# Editing a minibinder against rice Os04g0293300

This site on the Os04g0293300 protein of Oryza sativa mixes exposed strand backbone, nonpolar side chains and positive charges. The chemical problem is to cover the nonpolar surface while compensating polar groups for the water they lose. Every structure here is computed, and each effect on binding comes from a calculated interface score rather than an experiment.

Target sequence: MSTSSRPEVGRWSLAGATALVTGGSKGIGRAIVEELASFGATVHTCARNEATLNRCLEEWRAKKLAVTVSVRRVGAR

Starting minibinder, 89 residues: PPPNGEPETPEEYIEDLREMVRDDPRLRRALDRAVRYLRSRGVDFRGLALVALPGGVMFLLALKDGSSAILLYNAKTDEVRYFEIPAPQ

Predicted structure:
Amino acid sequence: MSTSSRPEVGRWSLAGATALVTGGSKGIGRAIVEELASFGATVHTCARNEATLNRCLEEWRAKKLAVTVSVRRVGAR
Amino acid sequence: PPPNGEPETPEEYIEDLREMVRDDPRLRRALDRAVRYLRSRGVDFRGLALVALPGGVMFLLALKDGSSAILLYNAKTDEVRYFEIPAPQ
Repeated sequence: MSTSSRPEVGRWSLAGATALVTGGSKGIGRAIVEELASFGATVHTCARNEATLNRCLEEWRAKKLAVTVSVRRVGAR
Repeated sequence: PPPNGEPETPEEYIEDLREMVRDDPRLRRALDRAVRYLRSRGVDFRGLALVALPGGVMFLLALKDGSSAILLYNAKTDEVRYFEIPAPQ
């Protein structure tokens, strides 16, 4: 079953796809980041805490996942 | 003090994602269409991701009850499709 078993991914690979995940530094968002990157997607995620993001990035690099991060400053409201 | 946490409400997830796509009109339209659908159905979620694909956009949602959902935006037809995915266990 090497052919796609899901319509949303052609050949079980997301190579060349870009994914954007908000809240990717913990919880479900982090799991989504790691899952998509493991399929070969380039993932960009943001969170509001720079120290937490830097820790996540170190872990993702150790797993050889293609993830980039940005610190998000969101105004109140 | 600046907020240190992740988004907590659907509105906060949407606002963060909107800023991430602000410079890409196709992703902005996909997000606008997804938001209209989610609001019309009253979907309550606690996680949101966007995957840009050739010809469209896939939104992944973590729902509040622990299940997941996918919203597919087809850029060629401008249509959305929504599927809830029961947890495997």

The binder's first strand pairs with a target strand, and its first helix lies alongside. Each mutant is made from the running best and compared with it. Target residues are always marked as such, and all others are the binder's.

## L17V and L50W

What do L17V and L50W do together? Predicted binding is weaker. In the starting design, helix residue L17 rests on target T22, while strand residue L50 lies against target L20 and hydrogen-bonds to its backbone. The mutant has no reliable placement, so the contacts cannot show which edit matters.

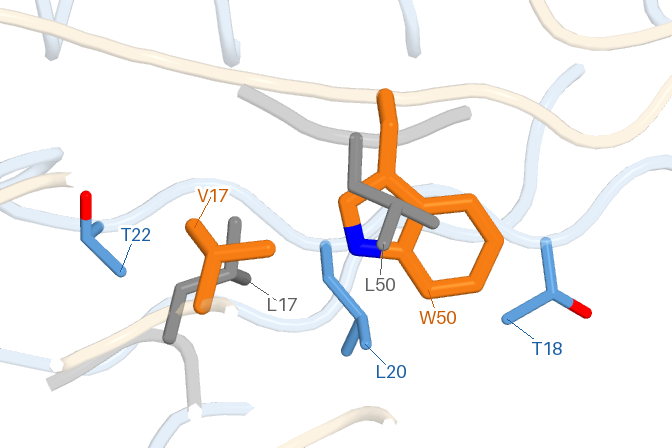
L50W and L17V near target T18, L20 and T22, with old side chains gray, new ones orange and target residues blue. In every panel, a dashed line is a polar contact in that particular model; the description keeps to bonds found in a majority of the models.

## N4T and L50W

How does L50W fare with N4T? The pair is predicted to diminish binding greatly, and the pose is again uncertain. Loop residue N4 only grazes target N49, so the bulky tryptophan on the pairing strand is the likelier cause.

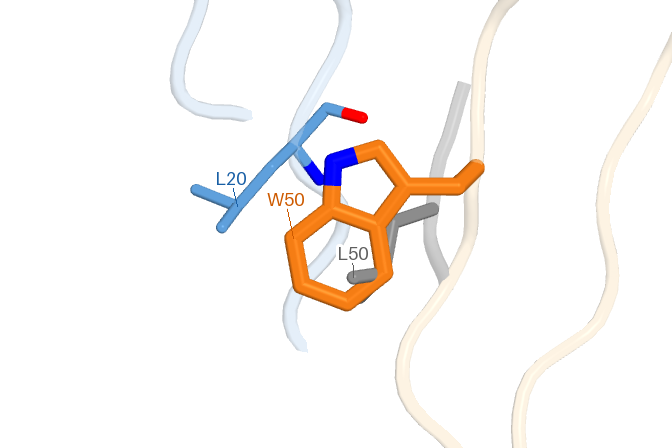
L50W beside target L20.

## L17V and L48F

What happens when L17V accompanies L48F? The mutant is inferior by the score and has no dependable pose. Valine shortens the side chain that meets target T22, while phenylalanine enlarges a strand residue that only brushes target V21 and T22. Either could disturb the fit.

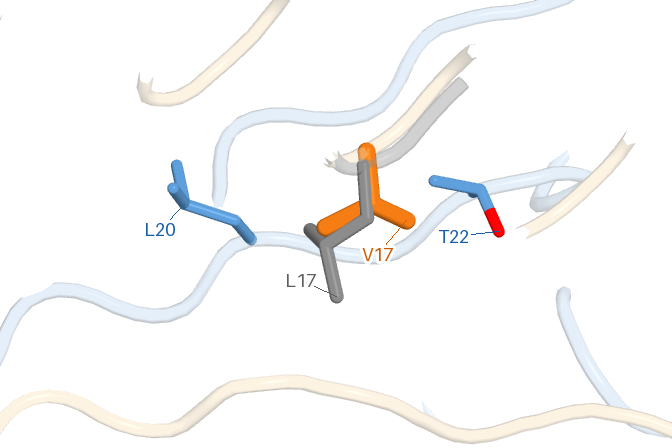
L17V near target L20 and T22, with the mutant laid onto the earlier design's pose.

## L48Y and L60F

How do the aromatic edits L48Y and L60F perform? Predicted binding is reduced. L60, on the second strand, normally nestles against target L36. Rigid rings may fit less easily than leucines, but without a trustworthy pose this remains a guess.

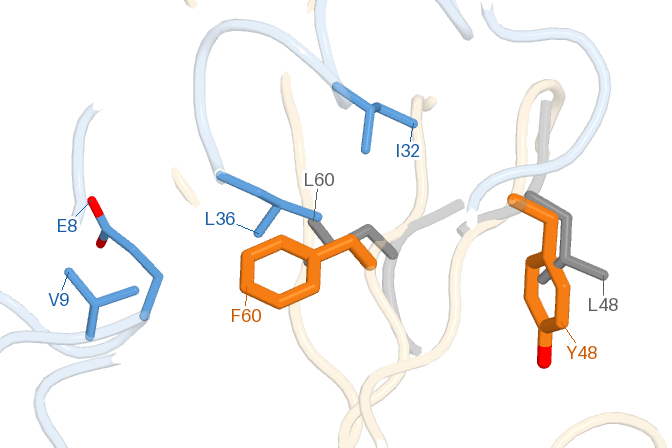
L48Y and L60F with target E8, V9, I32 and L36.

## E8S and A49V

What comes of E8S with A49V? Predicted binding is essentially unchanged, and neither edit is kept. Loop position 8 makes no lasting contact either way. On the strand, valine keeps alanine's contact with target V21 and adds target I32. However, R46 loses target I28, and V51 and L60 lose target L36, which may cancel the gain.

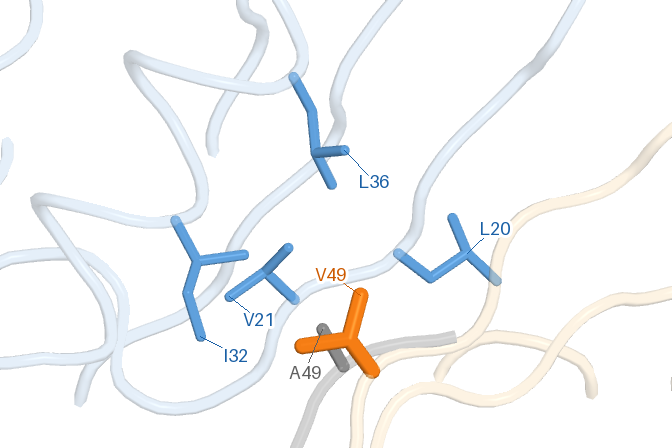
A49V among target L20, V21, I32 and L36.

## L17H and V51S

What is the effect of L17H and V51S? Predicted binding is much weaker. Both edits put polar groups where hydrocarbon meets the target, L17 at target T22 and strand residue V51 at target L36. Lost nonpolar packing is a plausible reason, though no clear pose emerges.

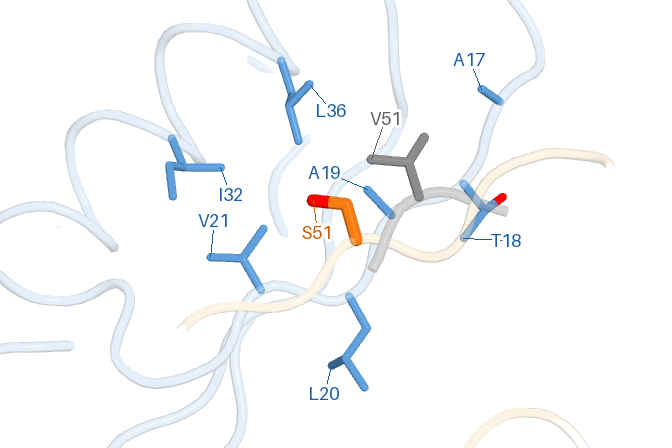
V51S near target A17 through V21, I32 and L36.

## L17R and L50N

How does the binder respond to L17R and L50N? The pair is predicted to be severely damaging. A charge and an amide replace the leucines against target T22 and L20. Both are costly to remove from water, which may explain why the mutant finds no convincing position.

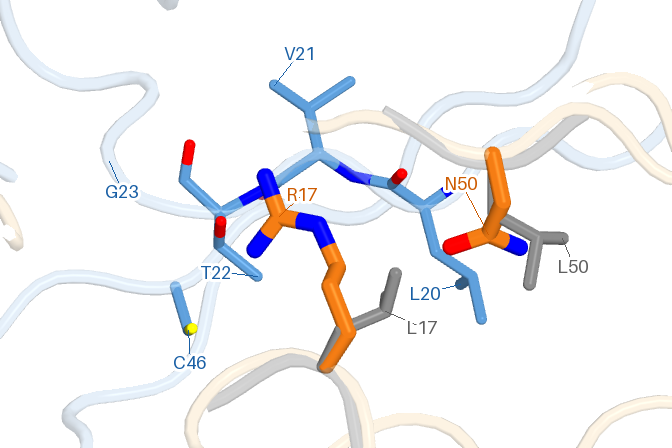
L50N and L17R near target L20 through G23 and C46, with the mutant laid onto the earlier design's pose.

## N4E and E19D

What do N4E and E19D change? They are predicted to be tolerated, and the running best stays. E4 merely skims target R48. On the helix, the shorter D19 gives up glutamate's packing against target R72 but keeps the salt bridge, the attraction between their opposite charges.

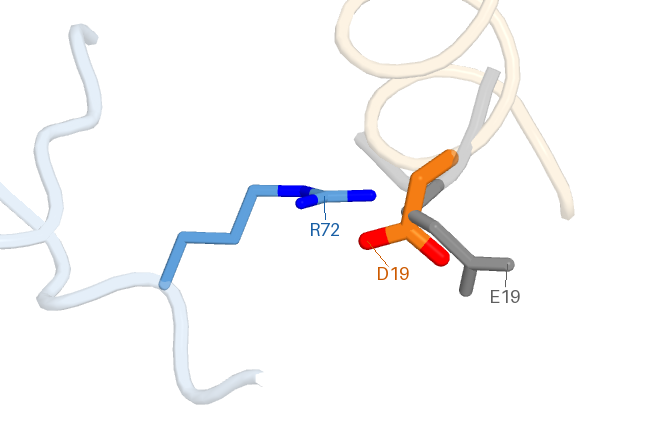
E19D beside target R72.

## D16S and L72M

Where do D16S and L72M leave the design? The mutant is about level by the score and is set aside. Helix position 16 still touches target T22 and R72 but loses its salt bridge to target R48, suggesting that this bridge is dispensable. Position 72, on the third strand, has no steady contact before or after.

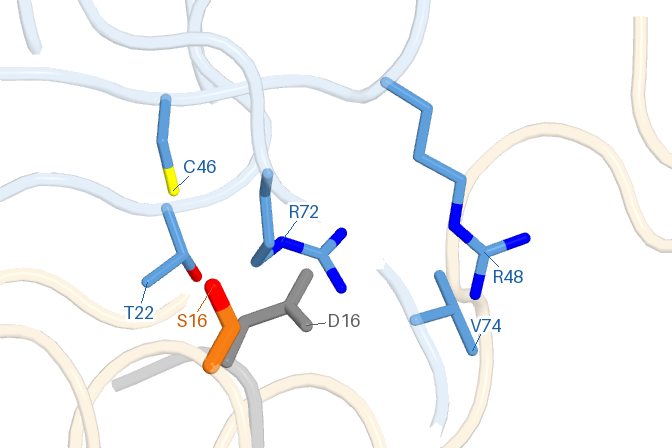
D16S with target T22, C46, R48, R72 and V74.

## E6D and Y13H

What follows from E6D and Y13H? Predicted binding is improved, and this mutant becomes the running best. In the loop, D6 keeps the contact with target K26 and adds a hydrogen bond to target S25. On the helix, H13 hydrogen-bonds to target T22, which tyrosine hardly reaches, and L48's backbone also gains a bond to that threonine. The shorter side chains may place their polar groups better, though their contributions cannot be separated.

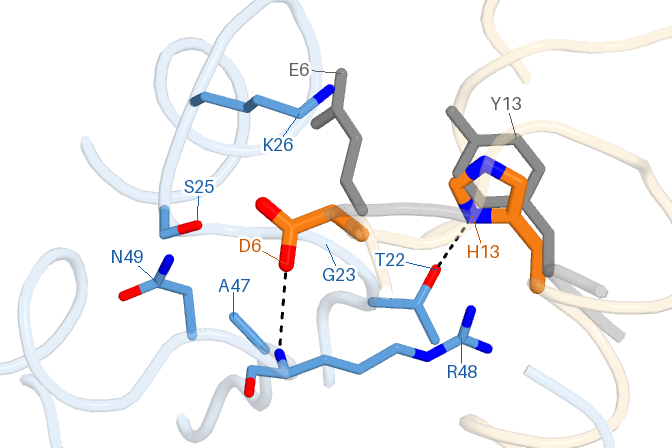
E6D and Y13H near target T22, G23, S25, K26 and A47 through N49.

## N4D and L50I

How do N4D and L50I compare with the running best? They are predicted to diminish binding. D4 makes only glancing contact with target R48 and A76. I50 preserves the backbone bond to target L20, but both it and L17 lose their packing on that residue. Isoleucine branches closer to the backbone than leucine does, so shape may matter as well as nonpolar character.

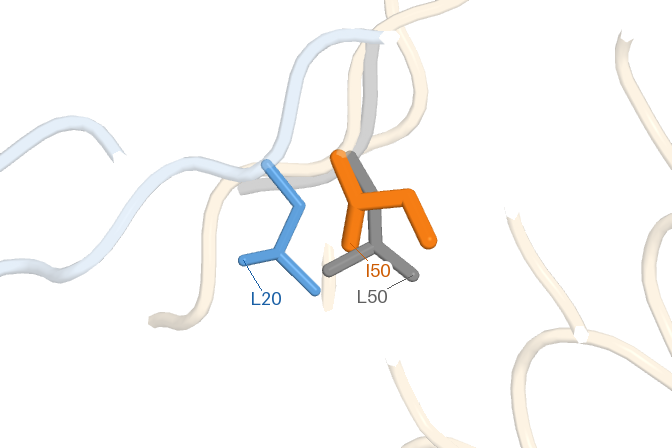
L50I beside target L20.

## E12D and D16L

What results from the helix edits E12D and D16L? The mutant is superior by the score, and both edits carry forward. Position 12 loses a faint contact with target R48. L16 gives up aspartate's salt bridges to target R48 and R72, stays against target T22 and C46, and reaches target V74. M20 now meets target R72, while D6 loses its bond to target S25. Nonpolar coverage here appears to be worth more than the charge pairs.

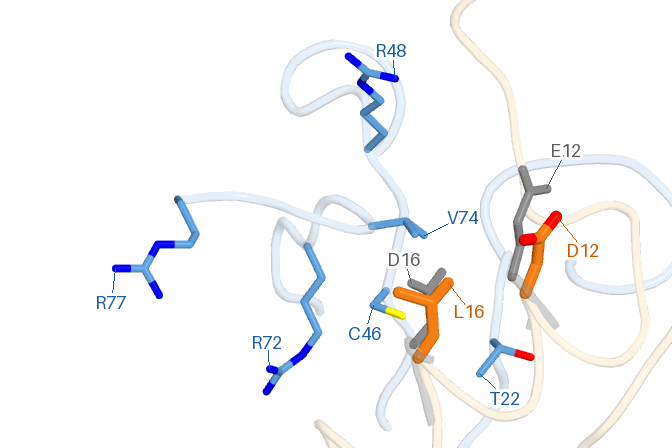
D16L and E12D with target T22, C46, R48, R72, V74 and R77.

## E15D and E19P

What about E15D with E19P? Predicted binding is weaker. D15 loses a marginal contact with target V74, and P19, like the glutamate it replaces, scarcely touches target R72. These small differences explain little, but proline lacks a backbone NH and may distort the helix.

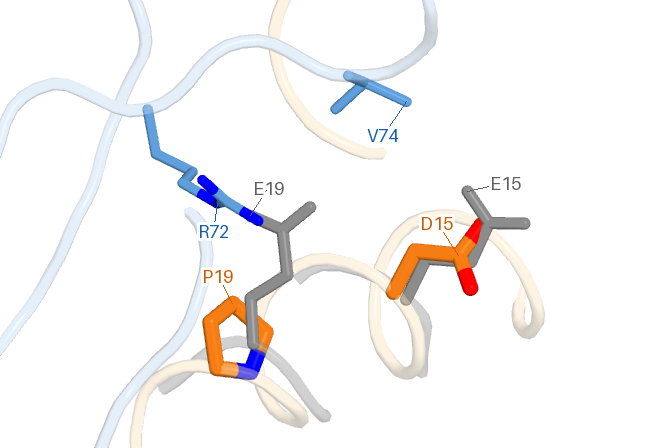
E15D and E19P near target R72 and V74.

## L48M and V51D

How do the strand edits L48M and V51D fare? Predicted binding is sharply reduced, with no reliable pose. Methionine could in principle retain L48's backbone bond to target T22. Aspartate, however, puts a charge where valine meets the nonpolar target L36, making it the stronger suspect.

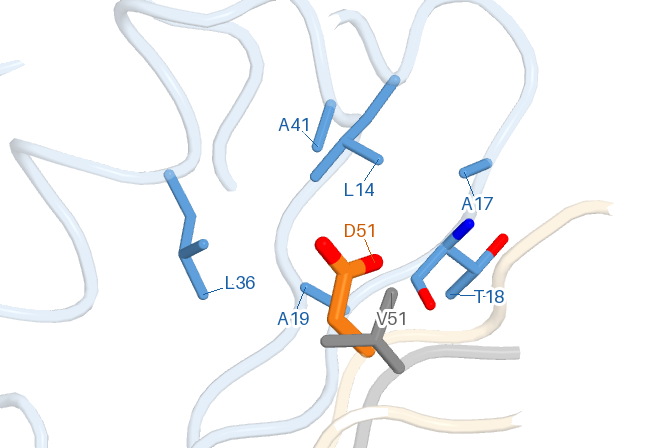
V51D with target L14, A17 through A19, L36 and A41.

## G5E and M20Y

What do G5E and M20Y bring? The pair is predicted to be damaging, although loop residue E5 leans on target R48 more than glycine does. The flexible helix residue M20 spans target L20, H44, T45, C46 and R72. Tyrosine keeps only target L20 and H44, and L50 loses its packing on target L20. The rigid ring seems to fit this surface less well.

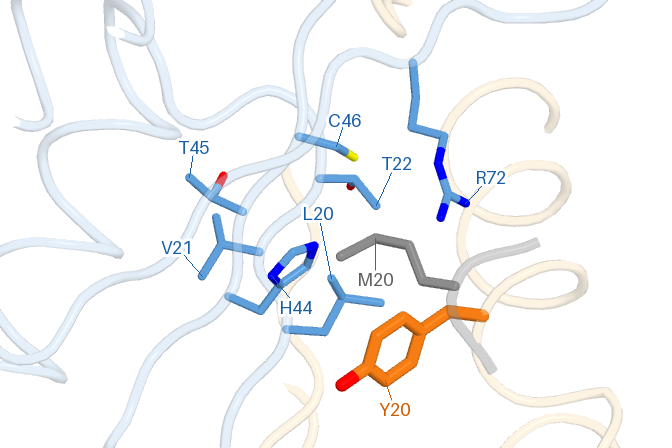
M20Y among target L20 through T22, H44 through C46 and R72.

## L16I and L50Y

What happens with L16I and L50Y? The mutant is far inferior by the score. I16 retains target T22 and V74 but loses target C46, and M20 loses target H44. Y50 keeps both its backbone bond and its packing with target L20, and V51 gains target A19. Poorer helix packing may contribute, though the contacts hardly explain so large a drop.

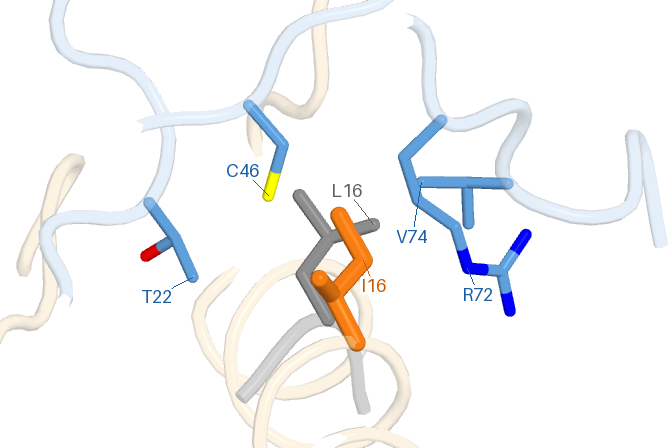
L16I with target T22, C46, R72 and V74.

## D6Y and L48A

How does D6Y combine with L48A? Predicted binding is far weaker. Y6 settles against target G23 and K26, and A48's backbone still bonds to target T22. Yet L17 loses target L20, and M20 loses target R72. Removing leucine's bulk may unsettle the helix, and losing the negative charge near target K26 may also count.

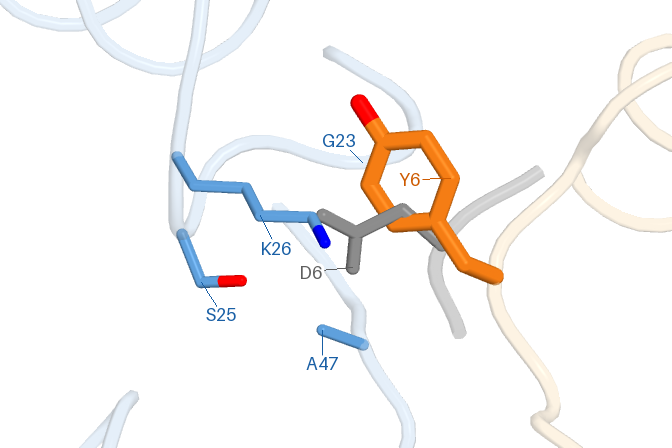
D6Y near target G23, S25, K26 and A47.

## N4S and E19D

What does E19D do alongside N4S? The pair is predicted to boost binding and yields a new running best. Position 4 trades packing on target R48 for a backbone hydrogen bond to it. D19 forms a salt bridge with target R72, which E19 now only grazes. E15 also gains target V74, and L16 gains target R72 and R73. The earlier mutant containing E19D shows no predicted gain, so the benefit may depend on serine or on the intervening edits.

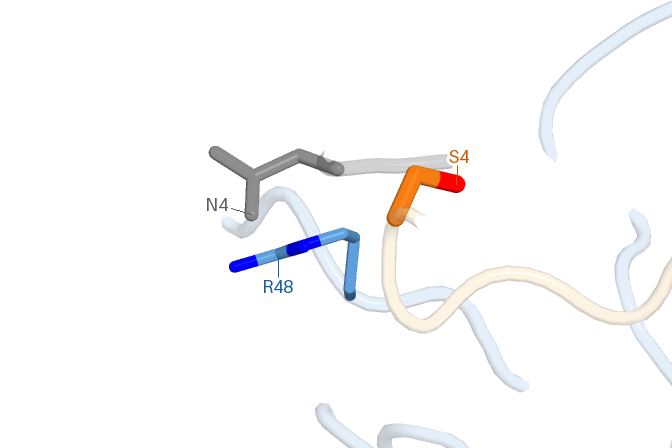
N4S beside target R48.

## L16I and L50F

What is the result of L16I with L50F? Predicted binding is greatly reduced. Of leucine's partners, target T22, C46, R72, R73 and V74, I16 keeps only the threonine. E15 loses target V74 and M20 loses target T45, while F50 maintains its contacts with target L20. Isoleucine again appears to cover this patch poorly, but both mutants containing it also have a ring at position 50.

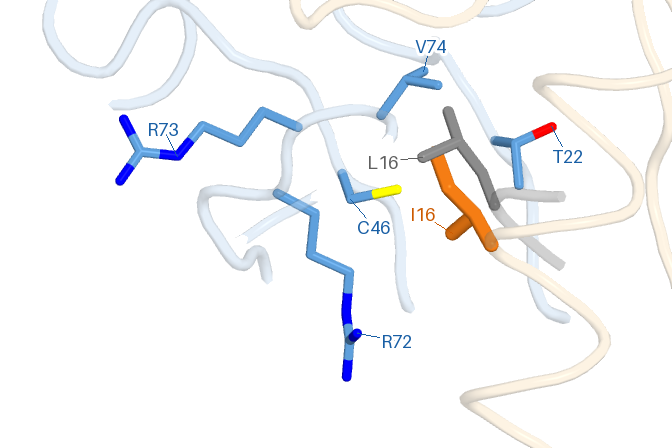
L16I with target T22, C46 and R72 through V74.

## The resulting design

The best design carries N4S, E6D, E12D, Y13H, D16L and E19D. It is far superior to the start by the score, and its interface is modelled with confidence.

Final sequence: PPPSGDPETPEDHIELLRDMVRDDPRLRRALDRAVRYLRSRGVDFRGLALVALPGGVMFLLALKDGSSAILLYNAKTDEVRYFEIPAPQ

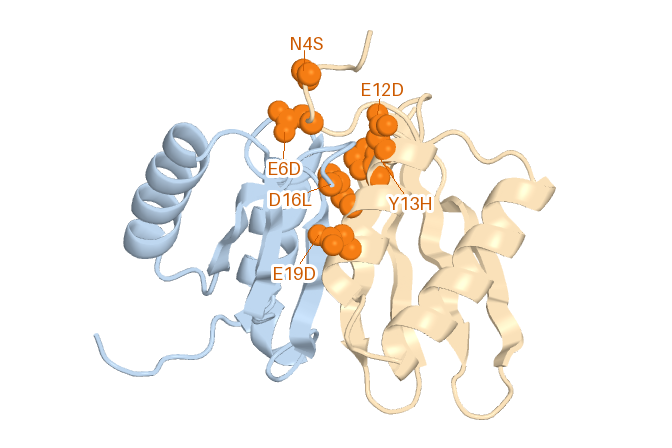
The whole final complex, with the target pale blue, the binder pale orange and side chains that differ from the start as orange spheres.

## What this target wants

The predictions favor a strand whose backbone at positions 48, 50 and 52 pairs with target T22, L20 and T18. They favor leucine at 48 and 50, a small nonpolar residue at 49, and nonpolar V51 and L60 against target L36. On the helix, L16, L17 and the flexible M20 cover the surface around target L20, T22 and C46.

Around this core, the favored side chains are compact and polar: S4 near target R48, D6 paired with target K26, H13 bonded to target T22 and D19 paired with target R72.

Because the edits come in pairs, individual effects remain inferences. Still, the predictions argue against polar or charged side chains at 17, 50 and 51, aromatic rings at 20, 48 and 50, isoleucine at 16 or 50, and proline at 19.